User: The target is a DUF4286 domain-containing protein from Odoribacteraceae: MRFIYNTTFSIDENIAEEFIQVIRGGYIAYLKGKNLCNDILFTRVMIREGEGLSLSLQLIFPSAEEYSIFIENYKDRLLHMLVDVFGENLLYFSTTLEEIE

The starting minibinder is: SDEERRRNLREFEELRKSLKELIKNEEDPAMFKIFKGNLEKFEKAFAAAKAGGDVGGMRRVVGKARPFLAFSLLIQKKDKAGRERARNQ

This is the structural model for those sequences.
């Protein structure tokens, strides 16, 4: 049974390329180096043009154990690093999903 | 402009040197490979923009590399601090 930690970021289009680079080359790469996730999906949320840019980062964990390690040791740390780079006005929200098999 | 082009060349060279120092200081082989791979991608993209006379493309590569370096330095700093605390306990 897999667990998914989804974070949706609402960002200004003028920082989109920079933000995407940091997520792909930094955040995702770091988590892959910790070998906790068995998959990672980084996607654009399909919304109407002119309503800003919404990006979804889904971290897929093979069990509750790997998920708990991420929550307790990495989640807040990595989020604080993003805020340090892009500012305190970075808008996001997260949800936890359990796969229905 | 020529002035913008020269500025982009200078700024990328500074970022490239800083990224090389980050890589040299990286103790985790997995993170070393990741940082090196990203540097190579930036170098390739910058060289292509430069060869094509694409000053805007050169600027975009600099714009991506700068926050990547900032984020990566924070990762590296936190990892080193964590290793030192574990060693001292």
């Amino acid at each position: 049974m897999r667990f998914i930690y989804n974070t949706t970021f609402s960002i200004d289009e003028n920082i989109a390329e920079e933000f995407i680079q940091v997520i792909r080359g930094g955040y995702i790469a770091y988590l892959k180096g910790k070998n906790l996730c068995n998959d990672i999906l980084f996607t654009r949320v399909m919304i109407r043009e002119g309503e800003g840019l919404s990006l979804s980062l889904q971290l897929i964990f093979p069990s509750a154990e790997e998920y708990s390690i991420f929550i307790e040791n990495y989640k807040d740390r990595l989020l604080h690093m993003l805020v340090d780079v892009f500012g305190e006005n970075l808008l996001y929200f997260s949800t936890t999903l359990e796969e229905i098999e | 402009s020529d002035e913008e082009r020269r500025r982009n060349l200078r700024e990328f060279e500074e970022l490239r040197k800083s990224l090389k120092e980050l890589i040299k200081n990286e103790e985790d082989p997995a993170m070393f490979k990741i940082f090196k791979g990203n540097l190579e991608k930036f170098e390739k993209a910058f060289a292509a923009a430069k060869a094509g006379g694409d000053v805007g493309g050169m600027r975009r590569v600099v714009g991506k590399a700068r926050p990547f370096l900032a984020f990566s330095l924070l990762i590296q700093k936190k990892d080193k601090a964590g290793r030192e605390r574990a060693r001292n306990q």

Reply: Every structure and binding outcome here comes from computation, not experiment.

User: After F68D, does the binder attach better than before?

Reply: No, it is predicted to attach less well. F68, on the binder's third helix, lies against target G25, and with aspartate no reliable pose emerges. Glycine leaves a flat patch that a ring probably covers better than a short, charged group.

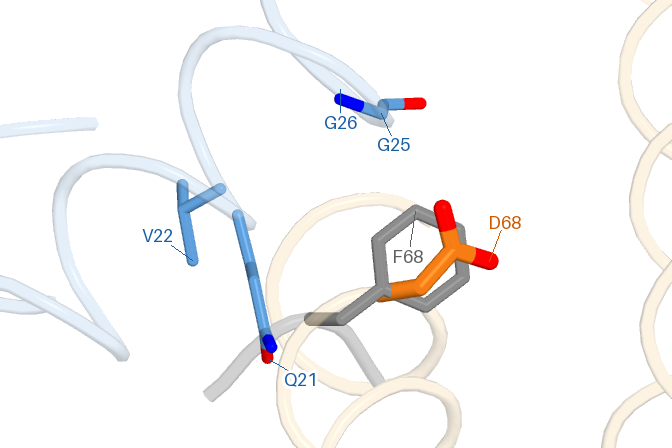
F68D beside target Q21, V22, G25 and G26, with the old side chain gray, the new one orange and target residues blue. In every panel, a dashed line is a polar contact in that particular model; the discussion ignores those that don't recur across predictions.

User: Is the effect of D79V on affinity positive, negative, or null?

Reply: Negative, by prediction. Binder D79, on helix 3, packs against and hydrogen-bonds to target Y30 and forms a salt bridge with target R77. Valine can make neither polar link, which may be why the variant's placement is uncertain.

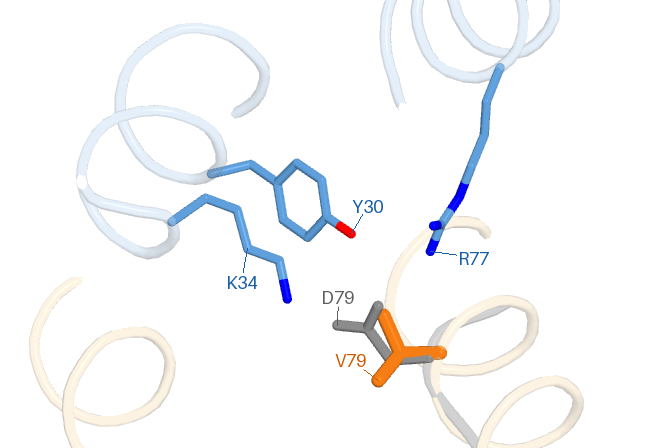
D79V laid onto the reference pose, with target Y30, K34 and R77.

User: Give me a call on R60Y/L74G: keep, cut, or indifferent?

Reply: Cut; predicted binding worsens. On binder helix 3, R60 only grazes target E17, while L74 rests on target M81. The variant has no dependable pose. Glycine removes a hydrophobic side chain and tends to loosen helices, but the two substitutions' effects cannot be separated.

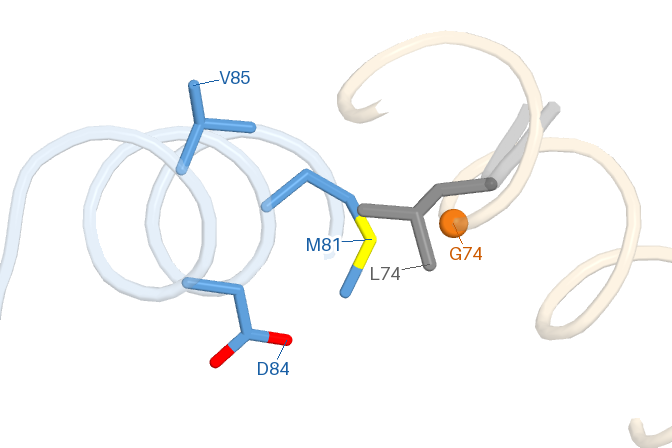
L74G near target M81, D84 and V85.

User: Claim: the P67A variant is a better binder than the reference, our best design so far. Agree or disagree?

Reply: Agree, it is predicted to bind far better, and it becomes the reference. Binder P67 touches target E18 and V22; alanine keeps the E18 contact, and binder R60 gains a salt bridge to target E17. Proline interrupts backbone hydrogen bonding, so alanine probably lets helix 3 form and seat more regularly.

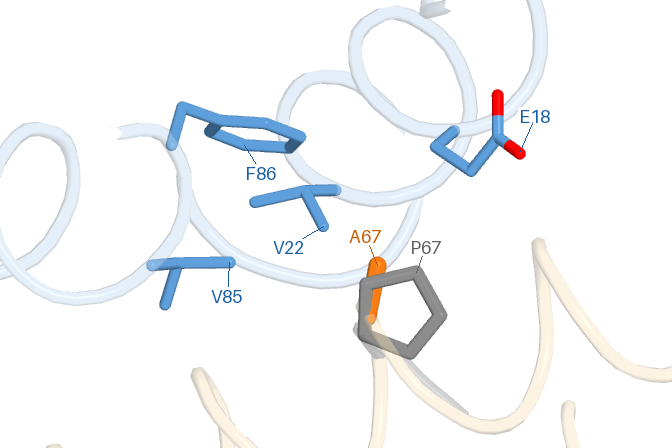
P67A among target E18, V22, V85 and F86.

User: Does F42T make the binder attach better?

Reply: No, modelled attachment is far weaker. F42, on binder helix 2, leans on target Q21, and the threonine variant cannot be placed reliably. A small, beta-branched residue probably leaves that surface uncovered and may unsettle the helix.

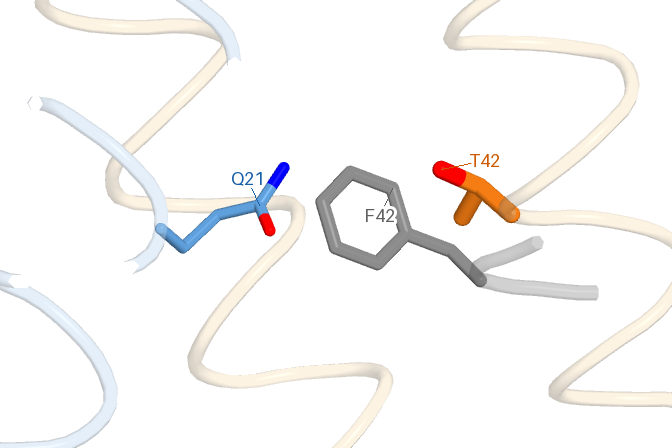
F42T next to target Q21.

User: Is the effect of M31L/G82E positive, negative, or null?

Reply: Positive for predicted affinity, so both join the reference. On binder helix 2, L31 sits against target Y30 as methionine does. On helix 3, E82 forms a salt bridge with target R77, where glycine has no steady contact, though binder D79 stops packing against Y30. The charge pair is a plausible cause, but neither substitution is tested alone.

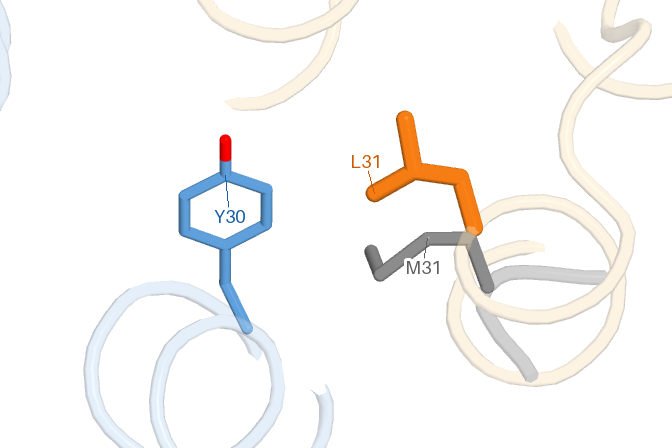
M31L beside target Y30.

User: Keep, cut, or indifferent on F71L?

Reply: Cut; computed binding worsens sharply. F71, on binder helix 3, occupies a largely hydrophobic pocket formed by target V22, G26, Y27, M81, L82 and V85. Leucine yields no trustworthy pose, suggesting that a smaller, nonaromatic group cannot fill it.

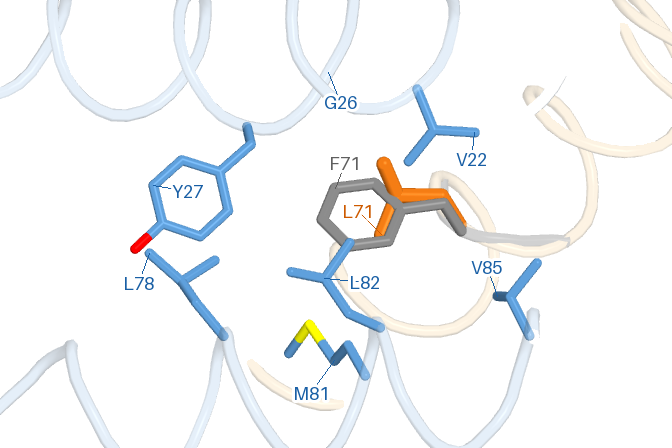
F71L laid onto the reference pose, amid target V22, Y27, M81, L82 and V85.

User: Claim: F71Y binds better than the reference. Agree or disagree?

Reply: Disagree; it is expected to bind worse. Tyrosine keeps the same pocket contacts and adds a hydrogen bond to the backbone of target L78, so contacts alone do not explain the loss. Burying the hydroxyl may cost more than that bond returns.

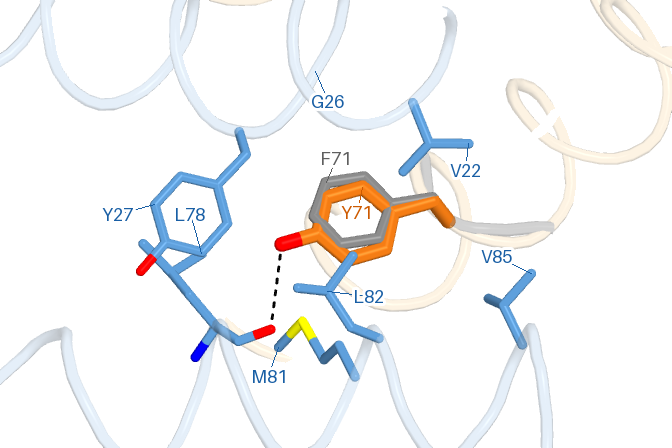
F71Y with target V22, Y27, L78, M81, L82 and V85.

User: With I75T, does the binder attach better?

Reply: No, it is predicted to attach far less well. Position 75, on binder helix 3, meets target Y30 with either residue. The partner is unchanged, but threonine is smaller and polar, and presumably offers the ring a poorer hydrophobic surface.

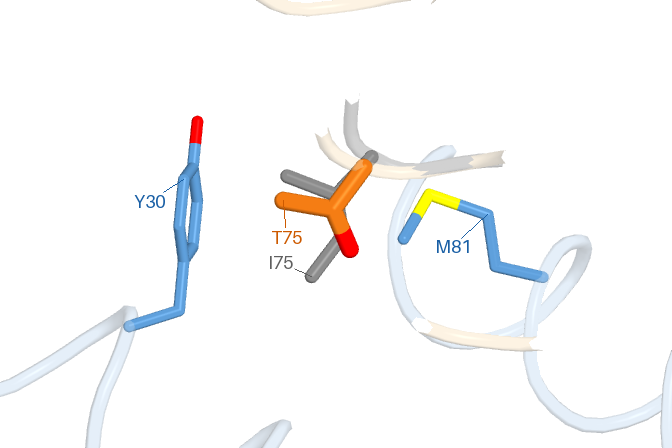
I75T near target Y30 and M81.

User: Is K78S positive, negative, or null for affinity?

Reply: Positive in the prediction, and it is carried forward. K78, on binder helix 3, lies along target R77 and M81. Serine instead hydrogen-bonds to R77, and binder D79 gains a salt bridge with target K34. These polar links may help, perhaps along with the removal of a positive charge beside arginine.

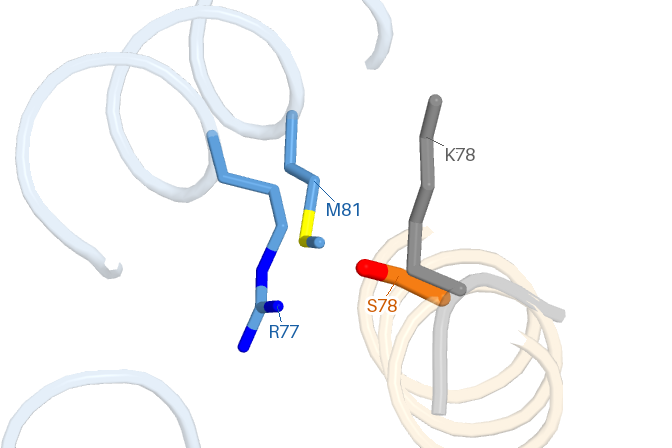
K78S beside target R77 and M81.

User: Your call on F68Y: keep, cut, or indifferent?

Reply: Indifferent; predicted binding is flat, so F68 stays. Tyrosine still covers target G25 and adds a hydrogen bond to its backbone, while binder E82 picks up contact with target Y74. The new bond may merely replace one with water.

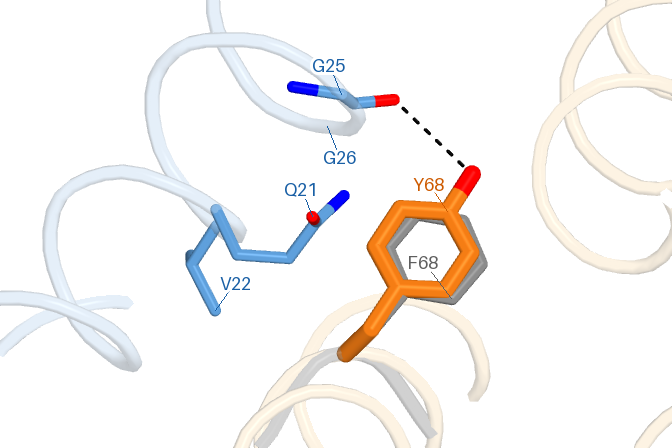
F68Y with target Q21, V22, G25 and G26.

User: Claim: F71Y/L74F is a better binder than the reference. Agree or disagree?

Reply: Disagree; modelled binding is worse. Binder Y71 again bonds to the backbone of target L78. Binder F74 reaches beyond target M81 to D84 and V85, while binder I75 loses touch with M81. F71Y is unfavorable alone and may explain the decline; the effect of L74F remains unknown.

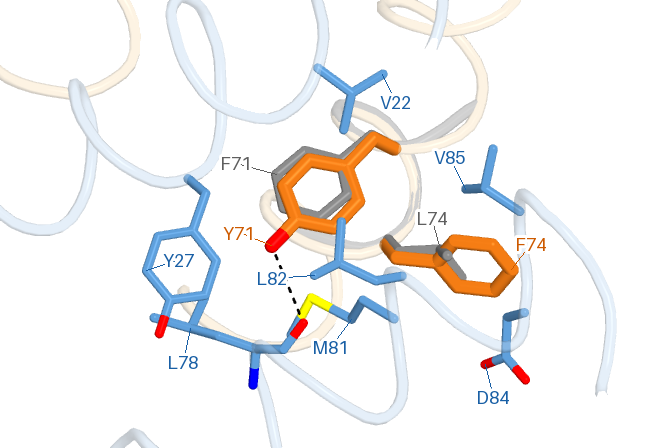
F71Y/L74F among target Y27, L78, M81, D84 and V85.

User: Does the binder attach better after G63N?

Reply: No, predicted attachment is about as before, and G63 stays. This binder helix 3 position goes from brushing target E18 to packing against it. The added contact is probably too peripheral to matter.

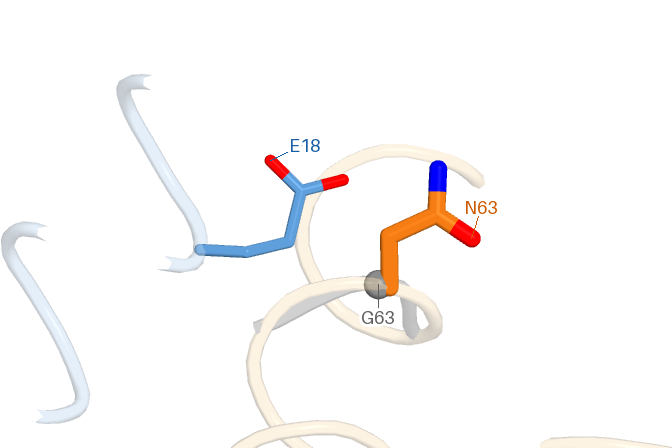
G63N next to target E18.

User: Is the effect of S78Y positive, negative, or null?

Reply: Null for computed affinity, so S78 remains. Tyrosine trades the hydrogen bond to target R77 for one to the backbone of target N73, and lies against target Y74, R77 and M81. Binder D28 also pairs with target K34, and binder A30 meets target G33. The broader contact brings no clear gain, perhaps because the exchanges cancel.

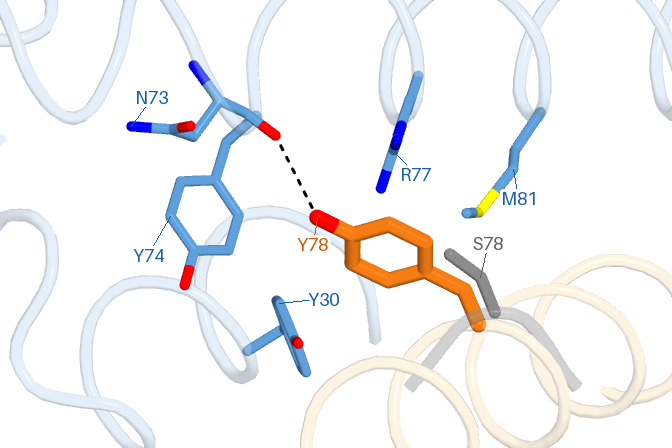
S78Y with target Y30, N73, Y74, R77 and M81.

User: Keep, cut, or indifferent on N38Y?

Reply: Cut; predicted binding falls steeply. N38, on binder helix 2, hydrogen-bonds to target Q21 and the backbone of target G25. Tyrosine gives no convincing pose and is probably too bulky to reproduce those short links.

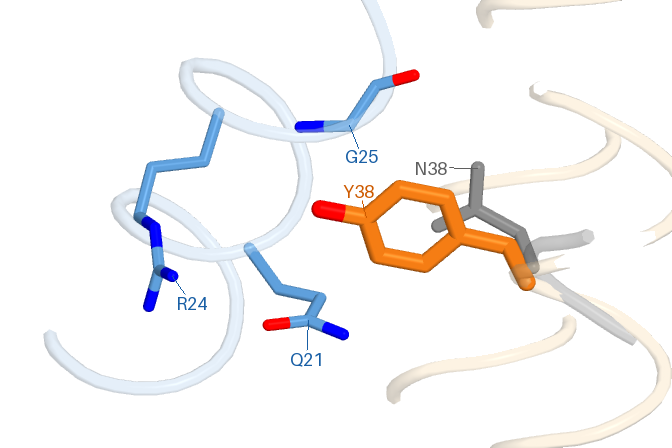
N38Y near target Q21, R24 and G25.

User: Claim: F68Q/L74I outbinds the reference. Agree or disagree?

Reply: Disagree; it is predicted to be about equal, and neither substitution is kept. Binder Q68 still covers target G25 and hydrogen-bonds to target Q21, which loses its bond to binder N38. Binder I74 retains the contact with target M81. This looks like one hydrogen bond swapped for another, with packing preserved.

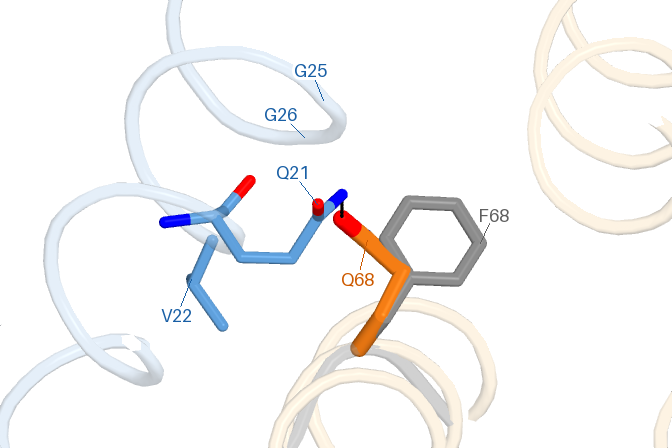
F68Q beside target Q21, V22, G25 and G26.

User: Does F71E improve attachment?

Reply: No, expected attachment is far poorer, with no reliable pose. Glutamate removes the ring from the pocket lined by target V22, M81, L82 and V85, where burying a charge is likely to be costly.

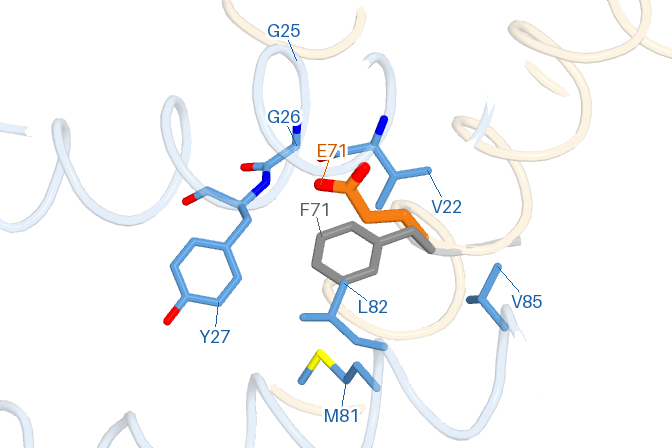
F71E laid onto the reference pose, amid target V22, Y27, M81, L82 and V85.

User: Is D79G/E82K positive, negative, or null?

Reply: Strongly negative for predicted affinity, and the pose becomes uncertain. In the reference, binder D79 bonds to target Y30 and K34, and binder E82 pairs with target R77. Glycine removes one acid and lysine reverses the other's charge. Both may hurt, though their shares are unresolved.

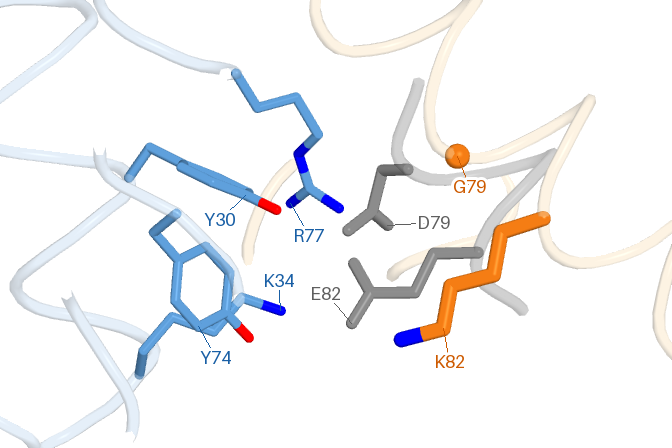
D79G/E82K laid onto the reference pose, with target Y30, K34, Y74 and R77.

User: Which design is best overall?

Reply: The one carrying M31L/P67A/K78S/G82E, which has a confidently modelled interface and is predicted to bind far better than the start: SDEERRRNLREFEELRKSLKELIKNEEDPALFKIFKGNLEKFEKAFAAAKAGGDVGGMRRVVGKARAFLAFSLLIQKSDKAERERARNQ

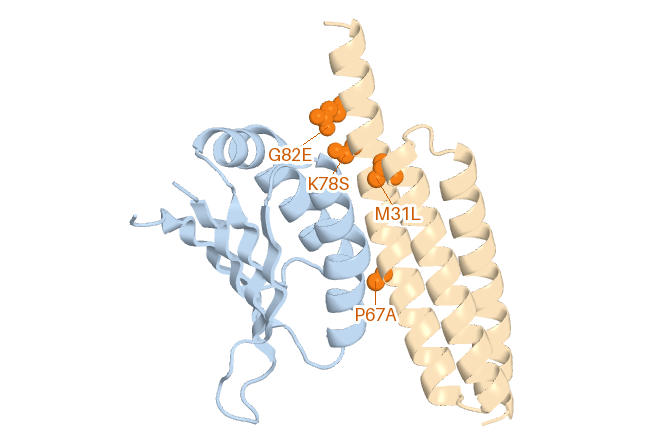
The final complex, with the target pale blue, the binder pale orange and side chains that differ from the start as orange spheres.

User: What does this target want from a binder?

Reply: The predictions favor phenylalanine at binder position 71, in the pocket around target V22, Y27, M81, L82 and V85, over leucine, tyrosine or glutamate. Around it they favor hydrophobic cover: binder I75 and L31 on target Y30, binder L74 on target M81, and binder F42 on target Q21. Binder position 38 suits a compact hydrogen-bonding asparagine, and 67 suits helix-friendly alanine. Binder position 68 accepts either ring tested over target G25, or glutamine when paired with L74I.

Near target K34 and R77, the predictions favor acids at binder positions 79 and 82 and serine at 78. They argue against proline at 67, lysine at 78, aspartate at 68, tyrosine at 38, threonine at 42 or 75, and giving up the acid at 79. Extra contacts alone do not reliably improve predicted binding.